The target is a PepSY domain-containing protein from Halomonas: MVLALSASAVICGSAMGDQHWETLYGEVRRGDVVSLETILDWLEAHYIGEVLEVEVERENGYVEYEIKMLGPQNQVVEFEFDGHSGQLMAIEGVRINEMRRP

The starting design was a 93-residue minibinder: RRIKLSFTPERLDDDDDDDDDDDDFAAKVTITGEFDSDEVRDALLDVDNVLVEFDEEKNEATILSYASDGDNVTELRKAALSVVAKITSFLLQ

Modelled complex:
Amino acid sequence: MVLALSASAVICGSAMGDQHWETLYGEVRRGDVVSLETILDWLEAHYIGEVLEVEVERENGYVEYEIKMLGPQNQVVEFEFDGHSGQLMAIEGVRINEMRRP
Amino acid sequence: RRIKLSFTPERLDDDDDDDDDDDDFAAKVTITGEFDSDEVRDALLDVDNVLVEFDEEKNEATILSYASDGDNVTELRKAALSVVAKITSFLLQ
């Protein structure tokens, strides 16, 4: 998918902050998941439309983002991303090419 | 954990014929699915201009996010997306 999304940096929290917070009640850690903001930024850069709905699923370390956009011809198109790689896995809808940015 | 977030501009007035300066508009963010209300509340602690209501029977949280310029749909949408991103980031931790 997009290399910048995986910002190795992921970062990087790996250096110091991580160990600091892994204590009594378990770890609250965002390593290895591409942020929704990064995904949305990518979408706006590549497709014309408005985000209508975001669905996030996390089970057993697996994360998936599903984003519905309303295109300029009133078409609803759904994009599915792998949350760990940031890879676009599927696009479903009609007239998808009509909302792609040059 | 499965969470669905959707948003639309929402008109908040309980009457329609008030002055122009009384129009209350917000972006309505709806969260459904498997979430902990305390976690949603914590995610929004530092967020200004939001109101949150929980409906435990429907497993639903409704968040009203006000933009500093409530007449601008684009700003309302940006505010809603910021709220969605904040909640999502918090819940995926």

The site comprised a target strand running from about E50 to E59, rich in valines and glutamates, and a neighboring helix bearing L36, E37 and L40. The binder's first strand paired with that strand through backbone hydrogen bonds, while its second helix lay against the adjacent side chains. All structures and binding effects here were inferred by computation, and none was observed experimentally.

In trial 1, the A85E variant was predicted to bind about as well as the starting design. On the binder's second helix, alanine had rested against target E37. Glutamate also reached L36 but brought a like charge near E37, and the two effects may have canceled. Alanine stayed.

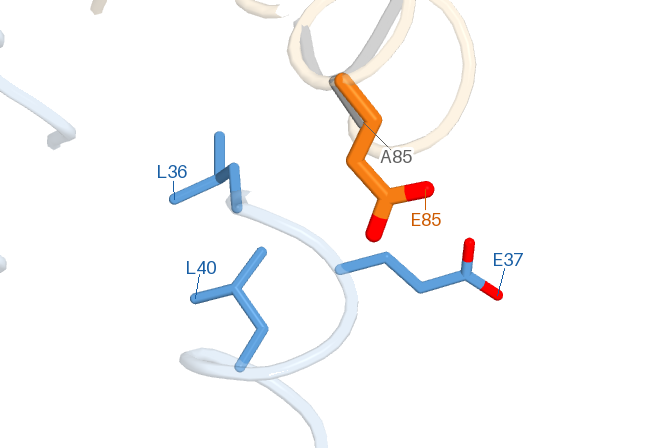
A85E beside target L36, E37 and L40, with the old side chain gray, the new one orange and target residues blue. Only one of the repeated predictions is pictured each time, with dashes for its possible hydrogen bonds; only those that persist from model to model count as bonds in the text.

In trial 2, R1W, at the start of the first strand, strongly favored binding in the model. Arginine had held its positive charge close to target R58. Tryptophan kept the backbone hydrogen bond to R58 and packed against both V56 and R58, probably replacing a repulsion with useful contact. This became the best design so far.

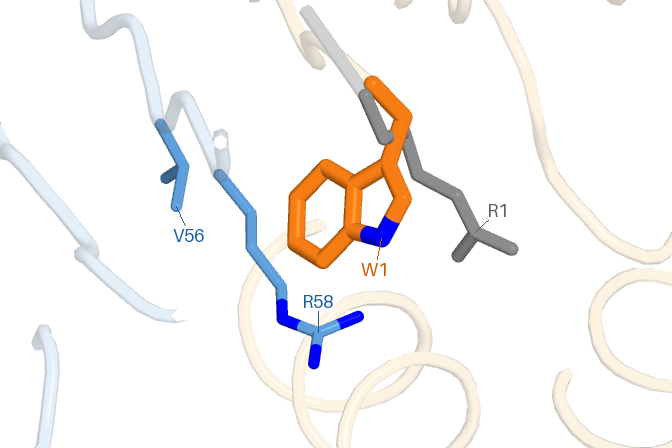
R1W with target V56 and R58.

With I3L and L92D installed in trial 3, the binder was expected to be far inferior. On the strand, L3 kept its backbone bond to target V56 and added packing there. At the helix's end, D92 formed a salt bridge with target R58 but gave up leucine's contact with V33. Either the changed branching or a charge in hydrophobic surroundings could have been responsible, and neither mutation was kept.

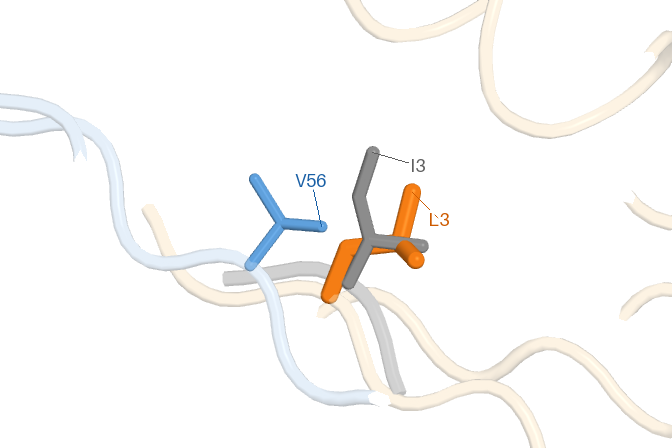
I3L next to target V56.

For W1Q with F7W, trial 4, the model expected binding to fall sharply. Glutamine hydrogen-bonded to target R58 but lacked the indole's packing on V56. Farther along the strand, W7 still touched target V51 and L52 but lost the backbone bond to L52. Both ends of the pairing may have suffered, and the mutations were dropped.

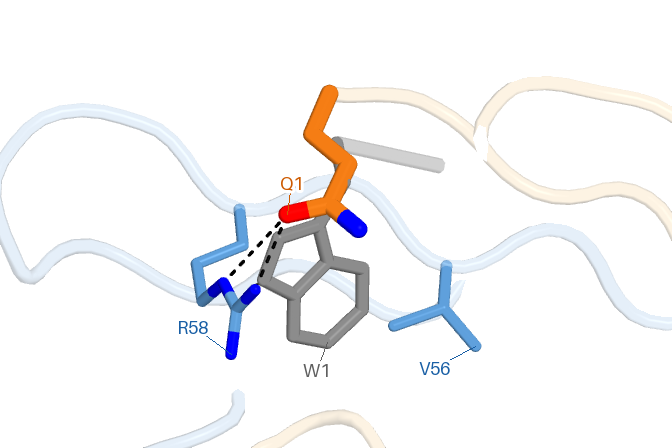
W1Q with target V56 and R58.

The I3W variant of trial 5 was predicted to be a much weaker binder than the best design so far. The backbone bond to target V56 survived, and the ring added contacts with V54 and V56. Those contacts do not explain the loss, though an indole may be too bulky here. Isoleucine stayed.

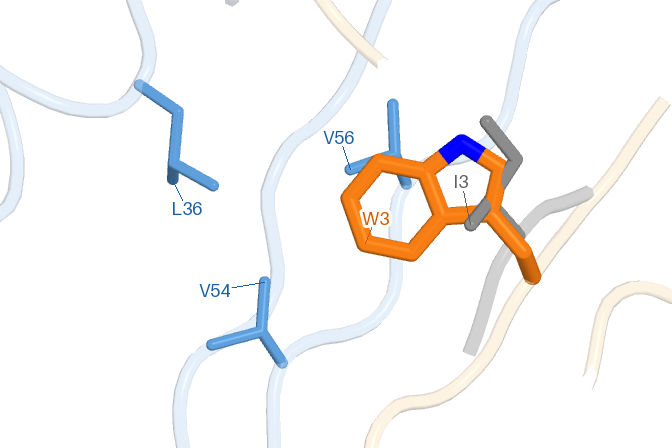
I3W among target L36, V54 and V56.

In trial 6, L92F disfavored binding in the model and was set aside. Phenylalanine retained leucine's contacts with target V33 and R58 and reached V63 as well. Touching more of the target did not help, perhaps because a rigid ring fitted less comfortably than leucine.

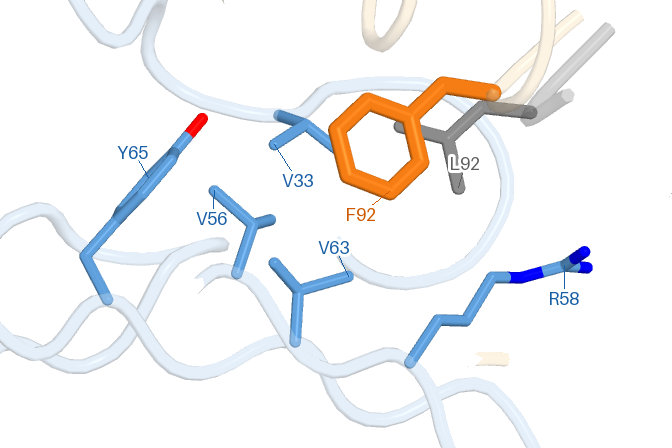
L92F with target V33, V56, R58, V63 and Y65.

With R2N and F7L, trial 7 gave a binder computed to be roughly equivalent, and neither was adopted. Position 2 exchanged a salt bridge to target E57 for a hydrogen bond to E55. L7 preserved both the packing on target V51 and L52 and the backbone bond to L52, suggesting that this position could do without an aromatic ring.

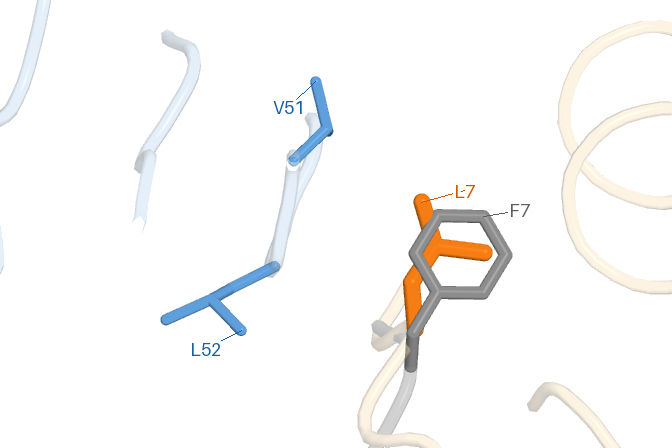
F7L against target V51 and L52.

For F7Y in trial 8, binding was expected to fall. Tyrosine hydrogen-bonded to the backbone of target V51, while binder R77 lost its own bond there. Phenylalanine's packing and its backbone bond to target L52 also disappeared. Satisfying the hydroxyl may have drawn the ring off a hydrophobic patch. F7 remained.

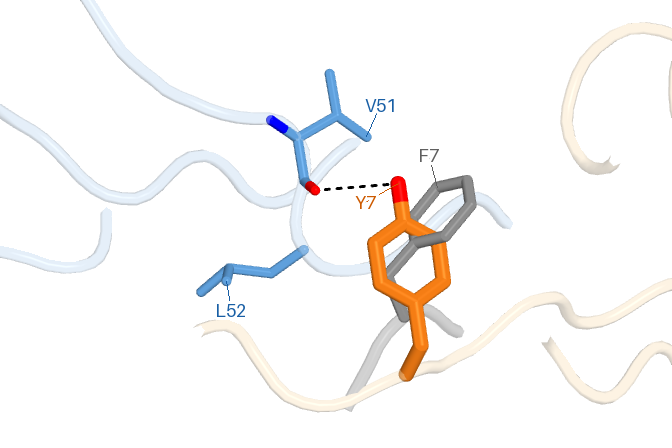
F7Y beside target V51 and L52.

Trial 9's variant, L5G with R77Y, was predicted to be a weaker binder and was discarded. Glycine maintained the backbone bond to target V54 but had no side chain to lay against it. On the helix, Y77 packed against target V51, replacing arginine's salt bridge to E50 and hydrogen bond to V51. Either loss could account for the result.

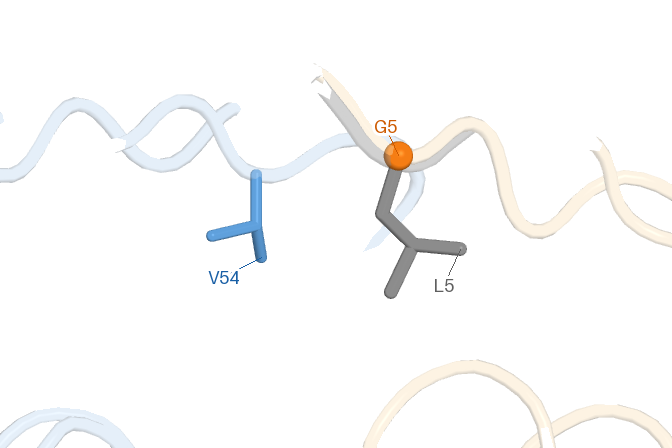
L5G opposite target V54.

In trial 10, W1S with D13G strongly disfavored modelled binding. Serine only grazed target R58, E59 and N60, and the binder shifted, losing its backbone bonds to V54 and V56. Loop position 13 had no stable target contact before or after, although glycine could have acted through the binder's flexibility. The two effects could not be separated, and neither mutation was retained.

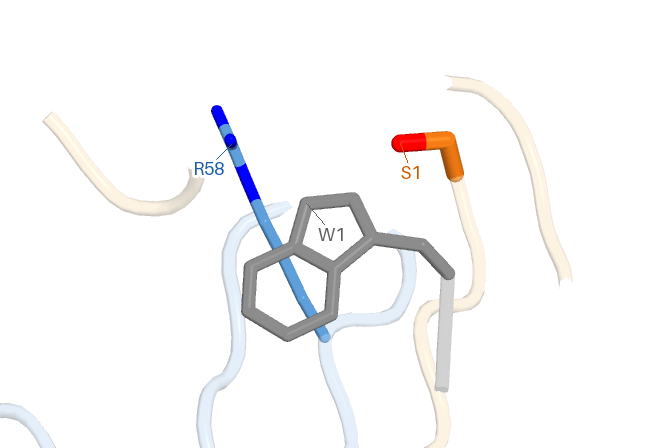
W1S near target R58, with the old binder laid onto the new pose.

With W1E and R77M installed in trial 11, the binder was predicted to be far inferior. It could not be placed reliably, so there were no new contacts to interpret. The pair removed both the indole that had covered target V56 and R58 and the charge that had met E50, and it was dropped.

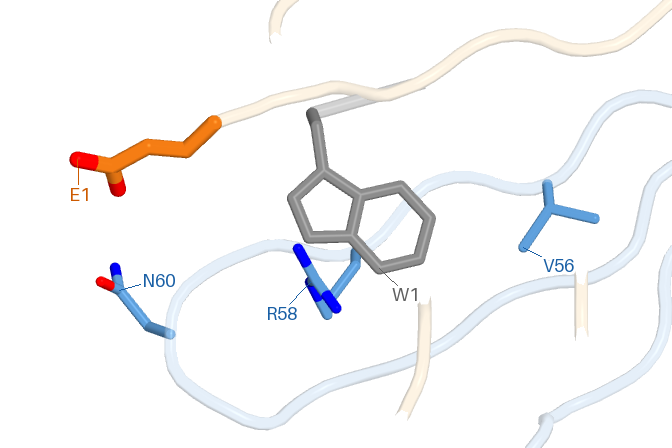
W1E with target V56, R58 and N60.

For W1Y with I3M, trial 12, the model expected a steep fall in binding. Both backbone bonds persisted, but tyrosine packed only against target R58, whereas tryptophan had also reached V56. Flexible methionine may also have supported the strand less well than β-branched isoleucine. The best design so far was unchanged.

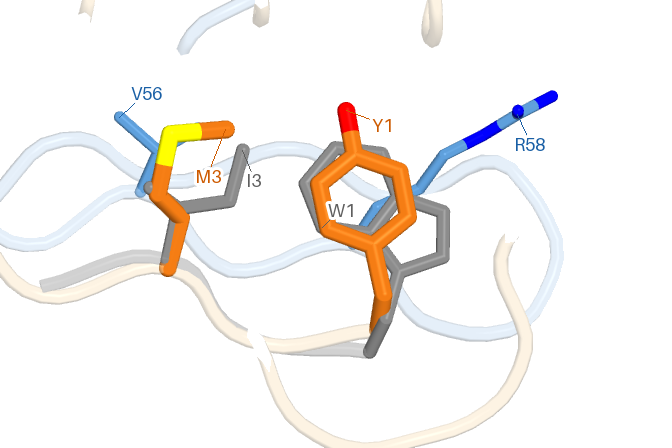
W1Y and I3M alongside target V56 and R58.

The L5F variant of trial 13 was predicted to be a stronger binder. Like leucine, phenylalanine paired with the backbone of target V54 and packed against that residue. Elsewhere, binder L81 gained contact with target V51, while binder K4 lost its salt bridge to E53. The larger ring plausibly filled the middle of the interface better, and it was carried forward with W1.

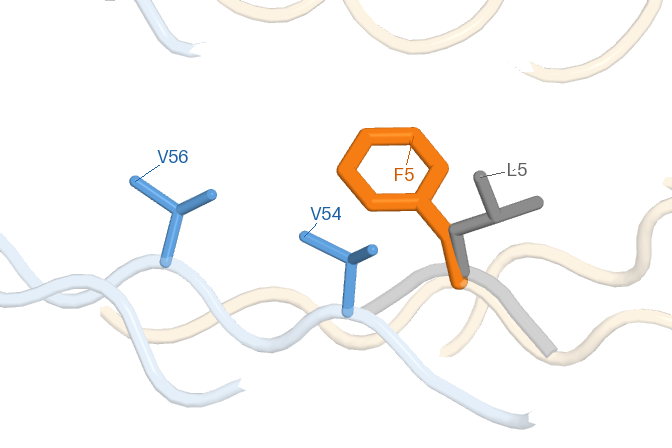
L5F with target V54 and V56.

In trial 14, W1S with D15V favored binding in the model. Serine gave up the indole's packing but kept the backbone bond to target R58 and added one to E59, while binder I3 came to rest against V56. Loop position 15 made no lasting target contact as either residue. Serine had fared poorly in trial 10, so context apparently mattered: F5 may have steadied the strand, or the different loop mutations may have been decisive. Both mutations joined the best design so far.

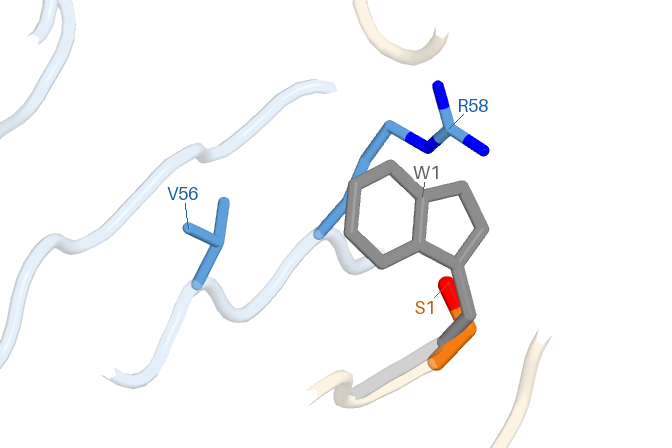
W1S beside target V56 and R58.

With F5W and S6D, trial 15 produced a binder expected to be far inferior, with no dependable bound arrangement. Tryptophan may have overfilled the space by target V54, or aspartate may have been repelled by target E53, which serine had only brushed. Neither was kept.

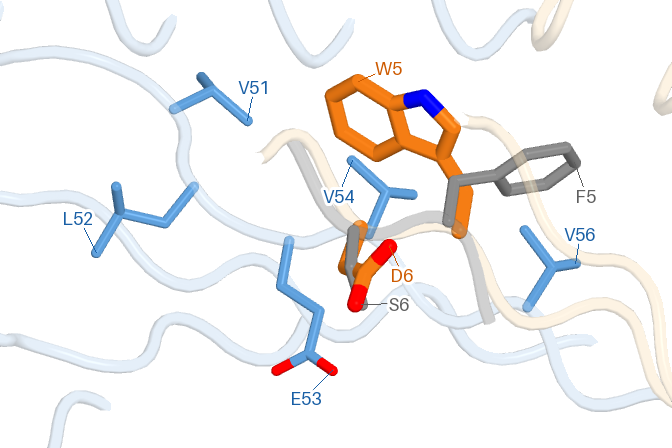
F5W and S6D with target V51, L52, E53, V54 and V56.

For D69P in trial 16, the model expected binding to hold. Neither residue at this binder loop position engaged the target consistently, which fits the neutral result. Aspartate stayed.

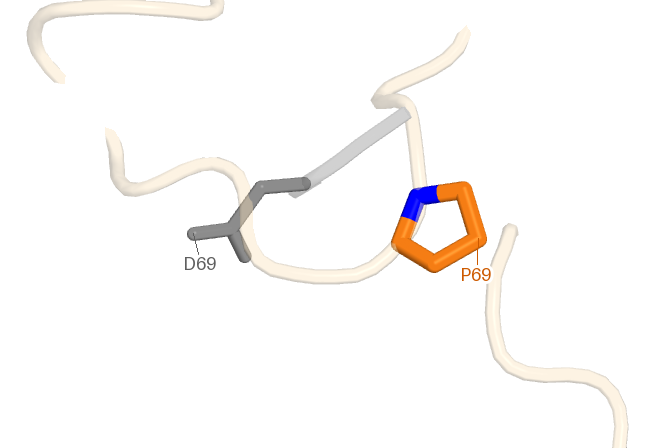
D69P, with no target residue close enough to draw.

The V84I variant of trial 17 was predicted to bind much more weakly and was rejected. From the helix, valine had only lightly touched target L36. Isoleucine reached V54, but binder F7 lost its packing on V51 and L52. The extra carbon may have crowded the junction between helix and strand.

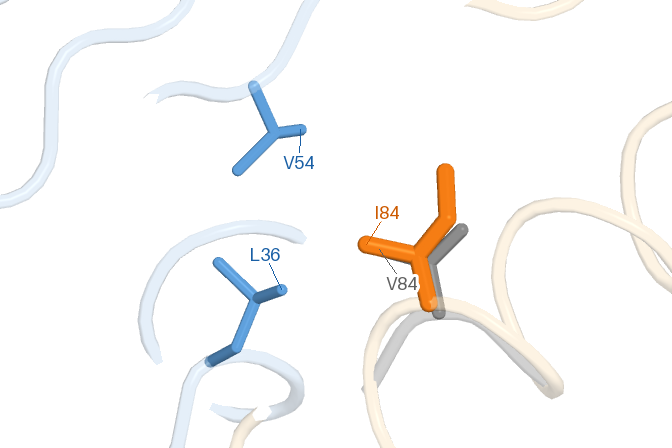
V84I near target L36 and V54.

In trial 18, I3V with T88V had an essentially neutral influence on predicted binding. V3 kept the backbone bond to target V56 but lost the side-chain contact. On the helix, V88 lay against target L36 and V56 just as the similarly shaped threonine had. Neither mutation was adopted.

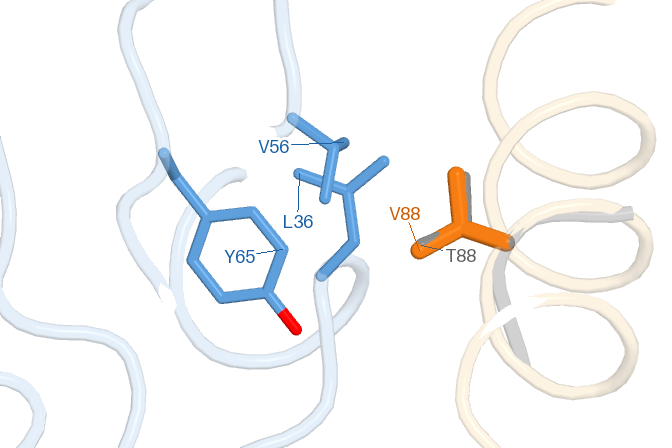
T88V with target L36, V56 and Y65.

The best design overall came from trial 14. It differed from the start by R1S, L5F and D15V, and was predicted to bind far better, with a confidently modelled interface.

Its sequence was: SRIKFSFTPERLDDVDDDDDDDDDFAAKVTITGEFDSDEVRDALLDVDNVLVEFDEEKNEATILSYASDGDNVTELRKAALSVVAKITSFLLQ

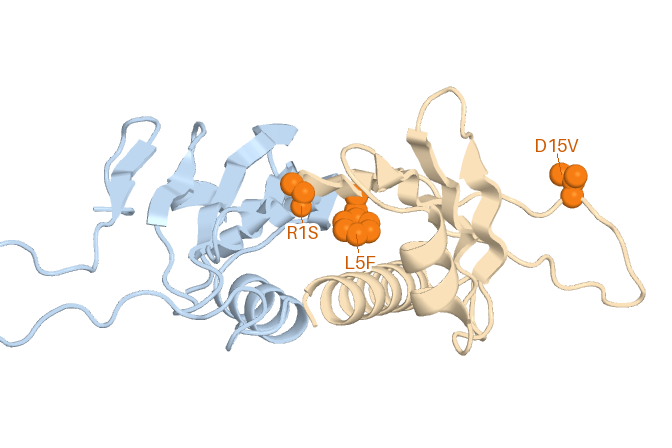
The final complex, with the target pale blue, the binder pale orange and side chains that differ from the start as orange spheres.

Against this target, the predictions favored a binder strand paired with the backbone of L52, V54, V56 and R58 and carrying closely sized hydrophobic side chains. That meant a β-branched residue at binder position 3, phenylalanine at 5, and phenylalanine or perhaps leucine at 7. Position 1 depended on context: tryptophan did much better than arginine beside target R58, while serine succeeded only alongside F5 and V15. On the binder's helix, L81, A85, T88 and L92 covered the largely hydrophobic surface around target L36, L40, V51 and V56. Binder R2 and R77 met target glutamates, though R2 appeared replaceable.

The predictions argued against extra bulk at 3, 84 and 92 and against tyrosine at 7. Less certainly, because the mutations came in pairs, they also disfavored glycine or tryptophan at 5 and acidic residues at 1, 6 and 92.